Biochemist: This site offers a binder mostly amides, hydroxyls, a few charges and exposed backbone, with only small greasy patches between them. Water already satisfies polar groups well, so how does an antibody compete for them?

Structural biologist: It has to replace that water with well-placed partners while covering what nonpolar surface there is. The site here spans helices, loops and a bit of strand on a DUF1805 domain-containing protein from Moritella. All the structures and binding effects we discuss are computed, and none is measured.

Biochemist: The target sequence is: MKAKMIRYELEKPLLIIKEKQGMLACAYINVETCNKTNEACAIVSGVSSYEDMMSAKIIAVSNKALNLGVNVGDTGMSAINRFK

The starting antibody Fv is: VH: EVQLVESGGGLVQPGGSLRLSCAASGFSFSIYQMHWVRQAPGKGLEWVGLIVSLNGYIIYDPKFQDRATISADNSKNTAYLQMNSLRAEDTAVYYCARTANGAFDYWGQGTLVTVSS VL: DIQMTQSPSSLSASVGDRVTITCRASRDINKFLNWYQQKPGKAPKVLIYYADKLAEGVPSRFSGSGSGTDYTLTISSLQPEDFATYYCLQNLDYPYTFGQGTKVEIK

A model of the two together, with the target as the first chain:
Amino acid sequence: MKAKMIRYELEKPLLIIKEKQGMLACAYINVETCNKTNEACAIVSGVSSYEDMMSAKIIAVSNKALNLGVNVGDTGMSAINRFK
Amino acid sequence: EVQLVESGGGLVQPGGSLRLSCAASGFSFSIYQMHWVRQAPGKGLEWVGLIVSLNGYIIYDPKFQDRATISADNSKNTAYLQMNSLRAEDTAVYYCARTANGAFDYWGQGTLVTVSS
Amino acid sequence: DIQMTQSPSSLSASVGDRVTITCRASRDINKFLNWYQQKPGKAPKVLIYYADKLAEGVPSRFSGSGSGTDYTLTISSLQPEDFATYYCLQNLDYPYTFGQGTKVEIK
């Protein structure tokens, strides 16, 4: 898993942490699309670093992420642990 | 304020059926895993199953799967546990709980089911 | 199914004592383990999740540790309100399974 962490500079950074079973992503990523592709996605907002993402509360989850036990209101860290 | 309230318990004869309810408030019910856990008098905790009502994802402990049905009604923010072919060993307090961070962070008060002749 | 074996089944302790409760899983559960406290007539209350993370509002005298198959709940200085039954739960794989419980009683 070489591209485990992605940062791309936009007006706010595009941030993704990809694990084996799913990803934690900033709000540029849309859960509706994740549902269409059957991806496990958990979305956080207001984040500028990977540390921010780990401590942030999740605002949206895809169906596959829900089935893995990731919920809105969980921390990013909890989602990452489920996605490993 | 998050609240879970179970109801529908009571006295039932062996072979009978019961439908338990778990009424939820104070959170977005449809996107949380809602779990059923039971506890026989003087005994430990036993997991029964879960539902995520948004997408209809349901998992049972296999030992209940042929006689239990878990369902939900999003319009009422309520999860249900239907138990059929009840036996004396099904006498227990039945709890519902939700998960956060993989843990049961809120539980109802439980509802007692007594299976007795 | 993953079996959870909790020890001891019961213990007697005094206020101020350090109390240790263990759970052993029948296979590696990768820290997917919670600890719960239950008082008579009440629903359980979560203390620890992911083996060692303290739940919100839980006093710091509670701590969890362990990895693989072996996990420990520690109460560093037992208080009067800590006399209860404690359960571990594995949540790695379905069905989720509890340990049989440890009753902590006043000496």
């Amino acid at each position: 898993m070489k591209a485990k962490m992605i940062r791309y500079e936009l007006e706010k950074p595009l941030l993704i942490i990809k694990e084996k079973q799913g990803m934690l992503a900033c709000a540029y990523i849309n859960v509706e699309t994740c549902n269409k592709t059957n991806e496990a996605c958990a979305i956080v907002s207001g984040v500028s670093s990977y540390e921010d993402m780990m401590s942030a509360k999740i605002i949206a989850v895809s169906n596959k992420a829900l089935n893995l036990g990731v919920n809105v209101g969980d921390t990013g860290m909890s989602a990452i642990n489920r996605f490993k | 304020e998050v609240q879970l309230v179970e109801s529908g318990g009571g006295l039932v004869q062996p072979g009978g059926s019961l439908r338990l309810s778990c009424a939820a408030s104070g959170f977005s019910f449809s996107i949380y895993q809602m779990h059923w856990v039971r506890q026989a008098p003087g005994k430990g905790l036993e997991w029964v199953g879960l539902i995520v009502s948004l997408n209809g994802y349901i998992i049972y402990d296999p030992k209940f799967q042929d006689r239990a049905t878990i369902s939900a009604d999003n319009s009422k923010n309520t999860a249900y546990l239907q138990m059929n072919s009840l036996r004396a060993e099904d006498t227990a307090v039945y709890y519902c709980a939700r998960t956060a961070n993989g843990a049961f962070d809120y539980w109802g008060q439980g509802t007692l089911v007594t299976v007795s002749s | 199914d993953i079996q959870m074996t909790q020890s001891p089944s019961s213990l007697s302790a005094s206020v101020g004592d350090r109390v240790t409760i263990t759970c052993r899983a029948s296979r590696d559960i990768n820290k997917f383990l919670n600890w719960y406290q239950q008082k008579p007539g009440k629903a359980p209350k979560v203390l620890i999740y992911y083996a060692d993370k303290l739940a919100e509002g839980v006093p710091s005298r509670f701590s969890g540790s362990g990895s693989g198959t072996d996990y420990t709940l520690t109460i560093s200085s037992l208080q009067p309100e800590d006399f209860a039954t404690y359960y571990c739960l594995q949540n790695l794989d379905y069905p989720y399974t509890f340990g049989q419980g440890t009753k902590v009683e006043i000496k």

I number each chain sequentially, without an antibody numbering scheme. Where does the binder sit?

Structural biologist: The heavy-chain loops cover the target from Leu66 to Ser78, while the light-chain loops meet its Met77, Asn81 and Arg82.

Biochemist: The first step combines heavy-chain Y57K with light-chain F32Y and N91S. What happens?

Structural biologist: The combination is predicted to impair binding. In the parent, meaning the best design so far, heavy-chain Tyr57 in CDR-H2 rests against target Asn67. Light-chain Phe32 in CDR-L1 covers target Asn81 and Arg82, and the backbone of Asn91 in CDR-L3 hydrogen-bonds to that arginine. The variant has no reliable pose, so I cannot say which contact suffers. The parent stays.

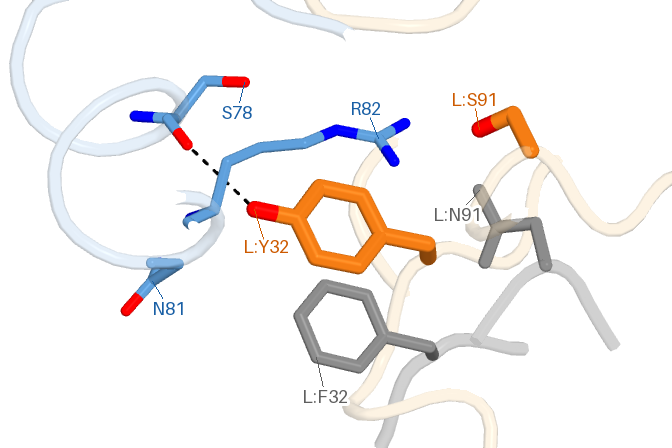
Light-chain F32Y and N91S are shown near target Ser78, Asn81 and Arg82, with old side chains gray, new ones orange and target residues blue. Only one of the repeated predictions is pictured each time, with dashes for its possible hydrogen bonds; the description keeps to bonds found in a majority of the models.

Biochemist: What about heavy-chain N101D alone, in CDR-H3?

Structural biologist: Predicted affinity is much higher, and this becomes the parent. Asn101 lies against target Asp74 and Ser78, hydrogen-bonding to Ser78 and the backbone of Thr75, while its own backbone bonds to Asp74. Aspartate keeps all that and adds a bond to the Thr75 side chain. A carboxylate is a strong acceptor for hydroxyls and backbone NH groups, which probably outweighs the repulsion from nearby Asp74.

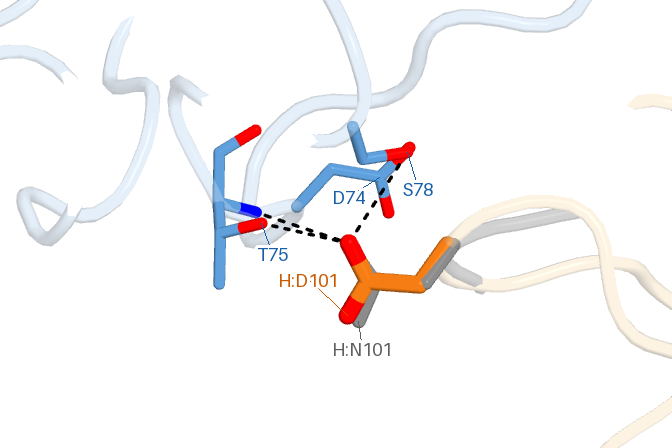
Heavy-chain N101D is shown with target Asp74, Thr75 and Ser78.

Biochemist: How does heavy-chain Q33P fare with light-chain F32L and Y94I?

Structural biologist: That is a far poorer predicted binder, and it is dropped. The parent's heavy-chain Gln33, in CDR-H1, hydrogen-bonds to the backbone of target Leu66 and Asn67, which proline cannot do. Light-chain Phe32 gives up its ring, and Tyr94, which only grazes target Asn67, does too. With the variant's placement uncertain, any of these could contribute.

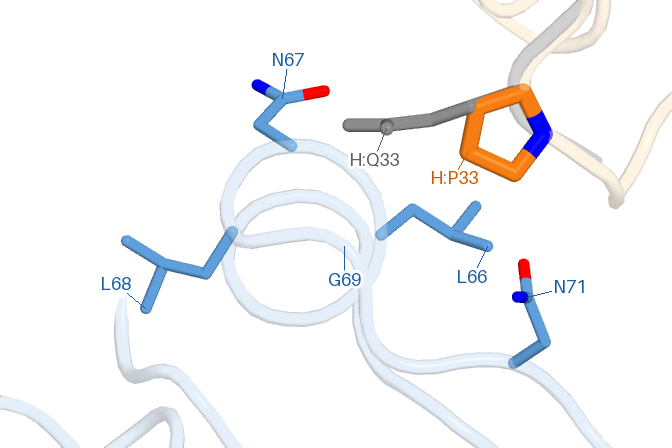
Heavy-chain Q33P is shown near target Leu66, Asn67 and Gly69, with the variant laid onto the earlier design's pose.

Biochemist: And heavy-chain I31V and V52L with light-chain Y50L?

Structural biologist: The calculation strongly disfavors them, so the parent stands. Heavy-chain Ile31 and Val52 contact target Val72 and Leu66 respectively, and light-chain Tyr50 in CDR-L2 both covers and hydrogen-bonds to target Asn81. Leucine can make no such side-chain bond, and even similar aliphatic residues differ in shape, but no dependable pose emerges to test either idea.

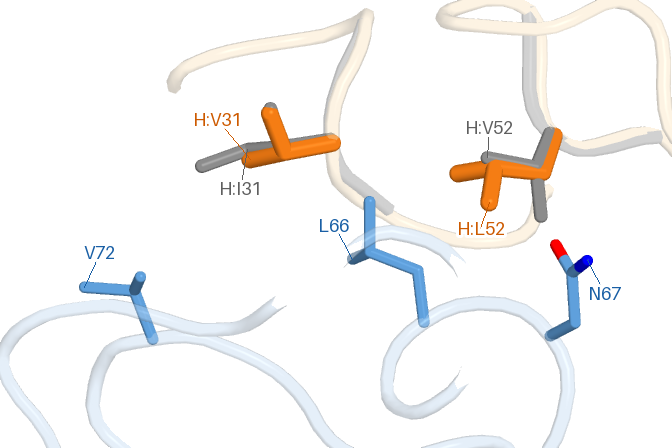
Heavy-chain I31V and V52L are shown near target Leu66, Asn67 and Val72, with the variant laid onto the earlier design's pose.

Biochemist: Next come heavy-chain Y57D and D101S.

Structural biologist: The pair is computed to be highly unfavorable and is discarded. It removes the ring lying on target Asn67 and the carboxylate bonded to target Thr75 and Ser78. Serine may be too short to reach both hydroxyls, though the model cannot place this variant with confidence, and the two changes are not separated.

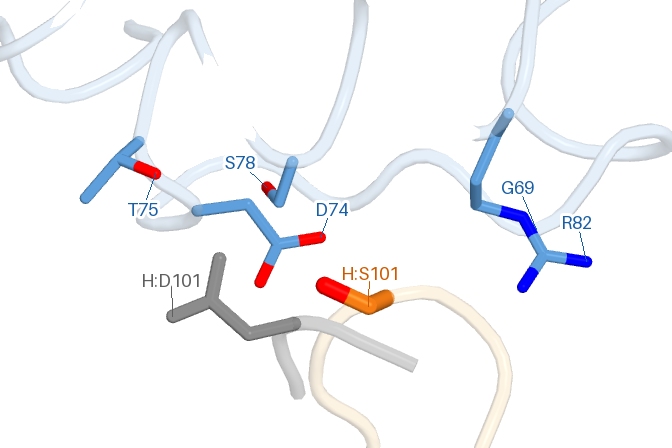
Heavy-chain D101S is shown near target Asp74, Thr75 and Ser78.

Biochemist: What do heavy-chain Y57F and G102N do together with light-chain F32Y?

Structural biologist: Predicted affinity is much lower, and we keep the parent. Heavy-chain Gly102 just brushes target Ser78 and Arg82, so a side chain there might crowd the interface. The other changes remove a hydroxyl near target Asn67 and add one near Asn81 and Arg82. Again the pose is unresolved, so crowding is only a guess.

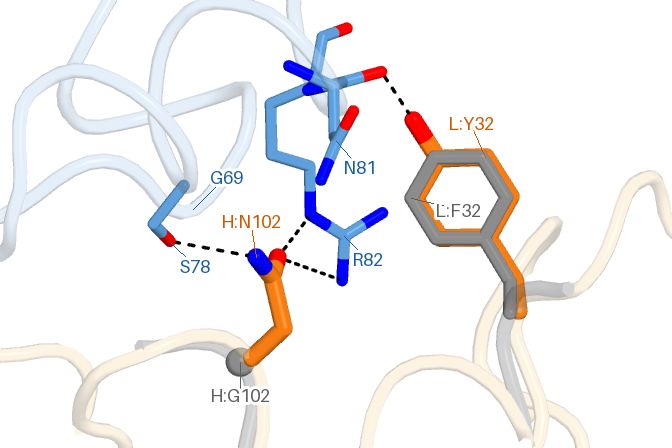
Light-chain F32Y and heavy-chain G102N are shown near target Ser78, Asn81 and Arg82.

Biochemist: How about light-chain Y50W by itself?

Structural biologist: It is disfavored by the calculation and is not kept. Tryptophan still covers target Asn81 and now reaches Met77, but the tyrosine's hydrogen bond to Asn81 disappears, as does the contact between light-chain Lys53 and Met77. The bigger ring seems to trade contacts without a net gain.

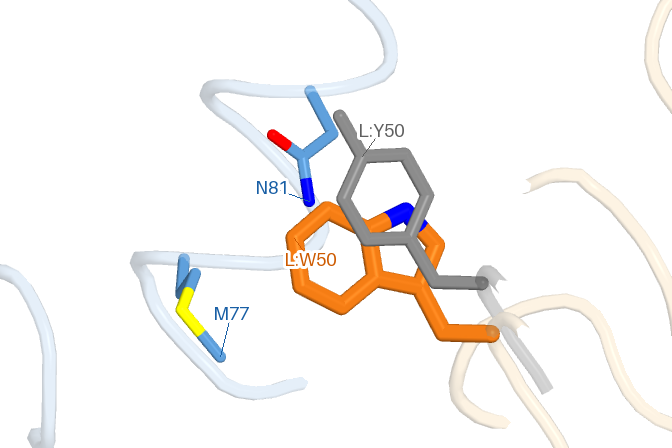
Light-chain Y50W is shown with target Met77 and Asn81.

Biochemist: Now take heavy-chain N55R with A100V.

Structural biologist: Together they are predicted to improve binding, and both enter the parent. Asn55 in CDR-H2 hydrogen-bonds to target Asn67. Arginine instead bonds to target Asn63 and the backbone of Val61, and lies along Leu66. A long aliphatic stem ending in several hydrogen-bond donors plausibly suits that mixed patch. Val100, like alanine, only skims the target, but its share is not isolated.

The neighbors shift too. Heavy-chain Gln33 exchanges its bonds to the target backbone for packing on Asn71, where Tyr32 loses its packing. The backbone of heavy-chain Ile31 gains a bond to target Asn71, and Tyr57 gains contact with Leu66.

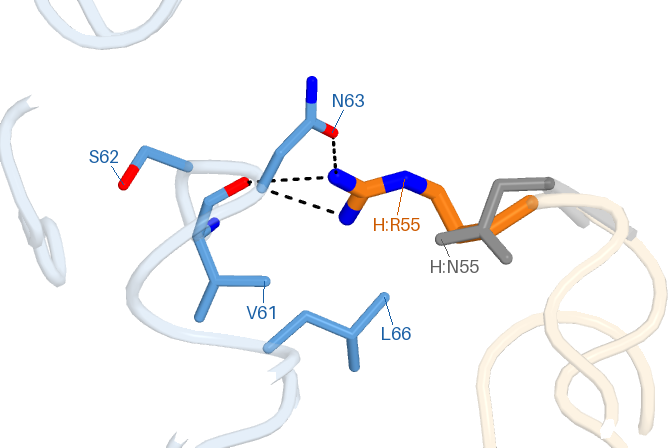
Heavy-chain N55R is shown with target Val61, Asn63 and Leu66, with the old binder laid onto the new pose.

Biochemist: What follows from heavy-chain Y57F with light-chain N30K and K53T?

Structural biologist: This is a better predicted binder, and all three changes carry forward. Heavy-chain Phe57 keeps the packing on target Leu66 and Asn67 while giving up a hydrogen bond that the tyrosine makes to Asn67 in this parent. Light-chain Lys30 comes into faint contact with target Lys84, and position 53 has no stable contact before or after. These contacts do not explain the gain. Y57F also appears in an earlier disfavored set, which shows how little a combination says about one member.

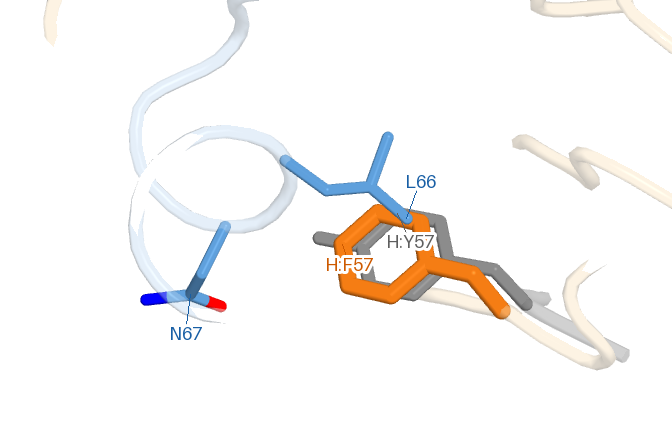
Heavy-chain Y57F is shown with target Leu66 and Asn67.

Biochemist: Then heavy-chain I31V and D101E, plus light-chain Y50F?

Structural biologist: Predicted affinity is lower, so the parent is retained. Heavy-chain Glu101 keeps the contacts with target Asp74 and Thr75 but loses both the packing and the bond to Ser78. Heavy-chain Val31 keeps the backbone bond to target Asn71 and adds contact with Val72, while light-chain Phe50 covers target Asn81 as tyrosine does. I suspect the extra methylene misplaces the carboxylate, although that change is not tested alone.

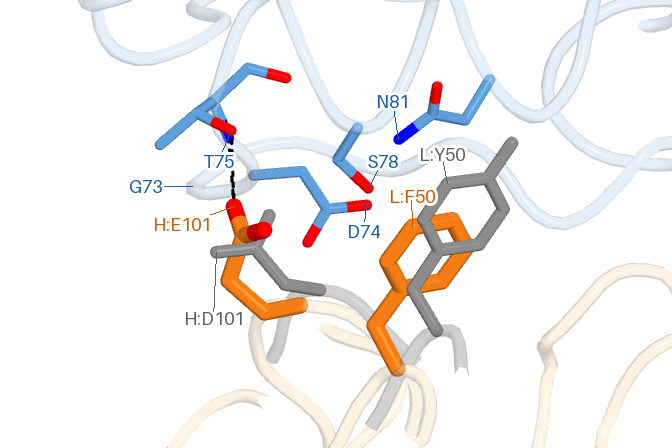
Heavy-chain D101E and light-chain Y50F are shown with target Asp74, Thr75, Ser78 and Asn81.

Biochemist: What is the effect of heavy-chain A103Y with light-chain L92K?

Structural biologist: Predicted binding is essentially unchanged, and neither is adopted. Heavy-chain position 103 makes no lasting target contact with either residue. Light-chain position 92 only grazes target Arg82, whether leucine or lysine, so the added charge probably stays in solvent.

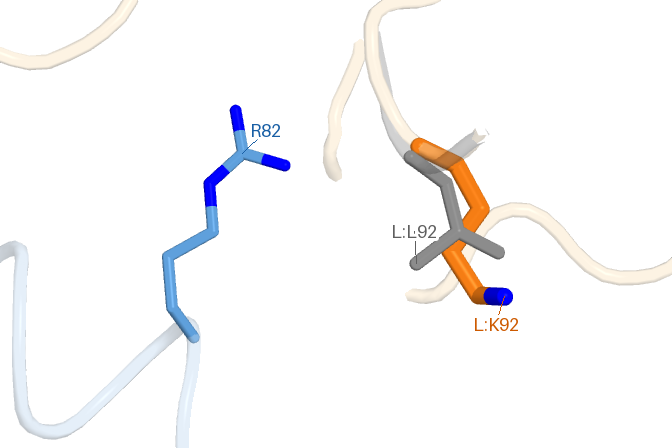
Light-chain L92K is shown near target Arg82.

Biochemist: And light-chain K31G, in CDR-L1?

Structural biologist: The calculation rates it about level with the parent, which stays. Neither lysine nor glycine engages the target steadily, so this side chain appears dispensable for the modelled interface.

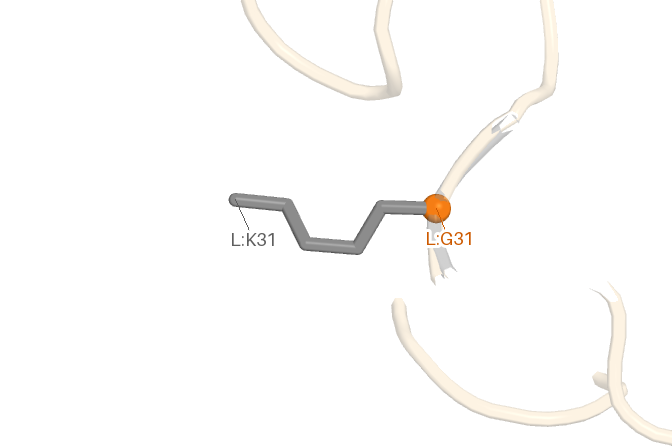
Light-chain K31G is shown, with no target residue close enough to be drawn.

Biochemist: What about heavy-chain Y32G, in CDR-H1?

Structural biologist: That change is computed to be unfavorable and is set aside. Tyr32 has only a glancing contact with target Asn71, and glycine has none. However, neighboring heavy-chain Ile31 also loses its backbone bond to Asn71, even as Val52 regains contact with target Leu66. I infer that tyrosine helps hold the loop in shape, where glycine lets it flex.

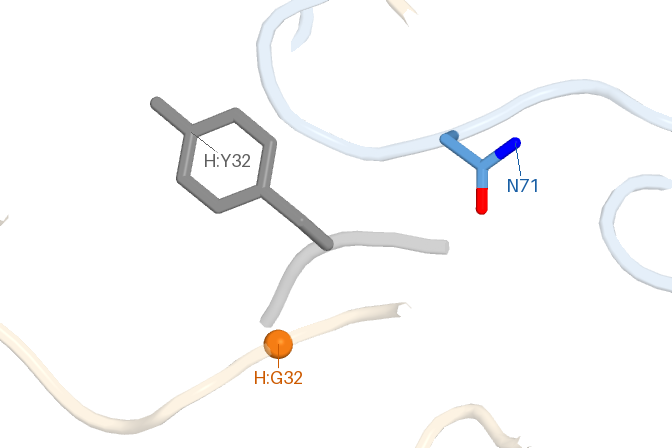
Heavy-chain Y32G is shown near target Asn71.

Biochemist: How do heavy-chain R55N and F57K fare with light-chain L92K?

Structural biologist: They are predicted to impair binding severely, and none is kept. Heavy-chain Asn55 loses the bonds to target Val61 and Asn63 and hardly reaches Leu66. Lys57 replaces the ring's packing with a slight touch on target Asn67, and the bond from heavy-chain Ile31 to target Asn71 goes too. Light-chain Lys92 still just skims target Arg82 and belongs to a neutral pair earlier, so the CDR-H2 changes are the likelier cause.

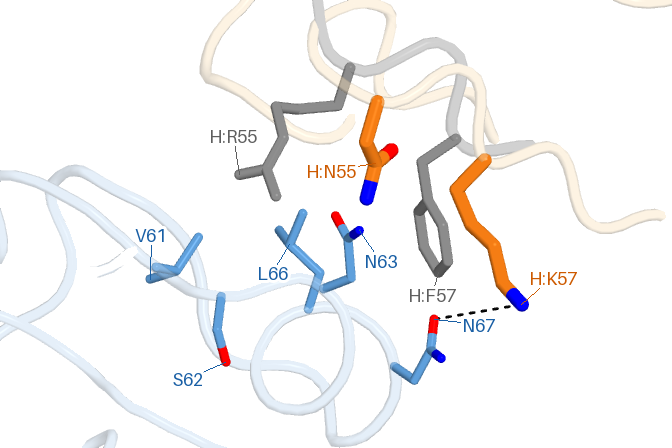
Heavy-chain R55N and F57K are shown with target Val61, Asn63, Leu66 and Asn67.

Biochemist: And heavy-chain R55L on its own?

Structural biologist: It is a much poorer predicted binder, leaving the parent in place. Leucine preserves the packing on target Leu66, and heavy-chain Ile31 picks up contact with target Val72, but the bonds to target Asn63 and the Val61 backbone vanish. This isolates position 55 and suggests that nonpolar contact cannot replace the arginine's polar tip.

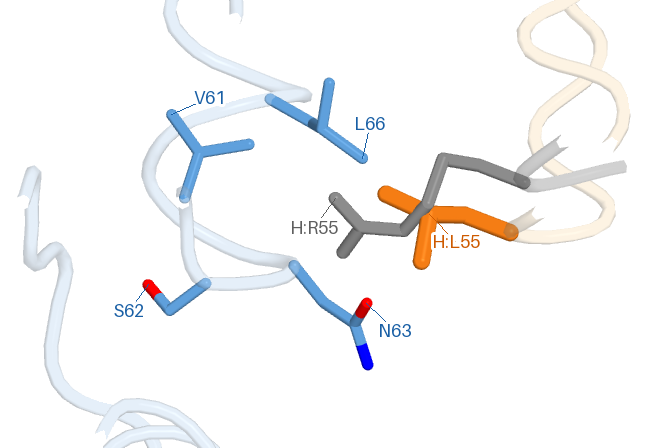
Heavy-chain R55L is shown with target Val61, Asn63 and Leu66.

Biochemist: Which design comes out best overall?

Structural biologist: The one carrying heavy-chain N55R, Y57F, A100V and N101D with light-chain N30K and K53T. Its predicted affinity is far higher than the starting design's, and its interface is modelled with confidence.

Its sequence is: VH: EVQLVESGGGLVQPGGSLRLSCAASGFSFSIYQMHWVRQAPGKGLEWVGLIVSLRGFIIYDPKFQDRATISADNSKNTAYLQMNSLRAEDTAVYYCARTVDGAFDYWGQGTLVTVSS VL: DIQMTQSPSSLSASVGDRVTITCRASRDIKKFLNWYQQKPGKAPKVLIYYADTLAEGVPSRFSGSGSGTDYTLTISSLQPEDFATYYCLQNLDYPYTFGQGTKVEIK

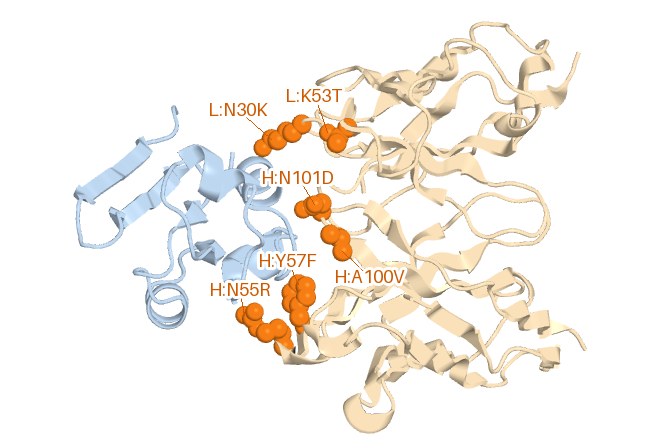
The whole final complex is shown with the target pale blue, the binder pale orange and the side chains that differ from the start as orange spheres.

Biochemist: So what does this target want from a binder?

Structural biologist: The predictions favor two polar anchors on the heavy chain. One is a short carboxylate at 101, bonded to target Thr75 and Ser78 despite the neighboring Asp74. The other is arginine at 55, reaching across target Leu66 to Asn63 and the Val61 backbone. Around them, the favored design has a ring at heavy-chain 57 over target Leu66 and Asn67, and Tyr32 apparently steadying Ile31 and Gln33 beside target Asn71. On the light chain, Phe32 and Tyr50 cover target Asn81, while Phe32 and the Asn91 backbone meet Arg82.

Single changes argue against leucine at heavy-chain 55, glycine at heavy-chain 32 and tryptophan at light-chain 50. With less certainty, since they come only in combinations, the predictions also disfavor serine or glutamate at heavy-chain 101, a charge at heavy-chain 57 and replacing light-chain Phe32. The changes tried at heavy-chain 103 and light-chain 31 and 92 appear to matter little, so the computed advantage seems to lie mainly in polar groups of the proper reach, with packing around them.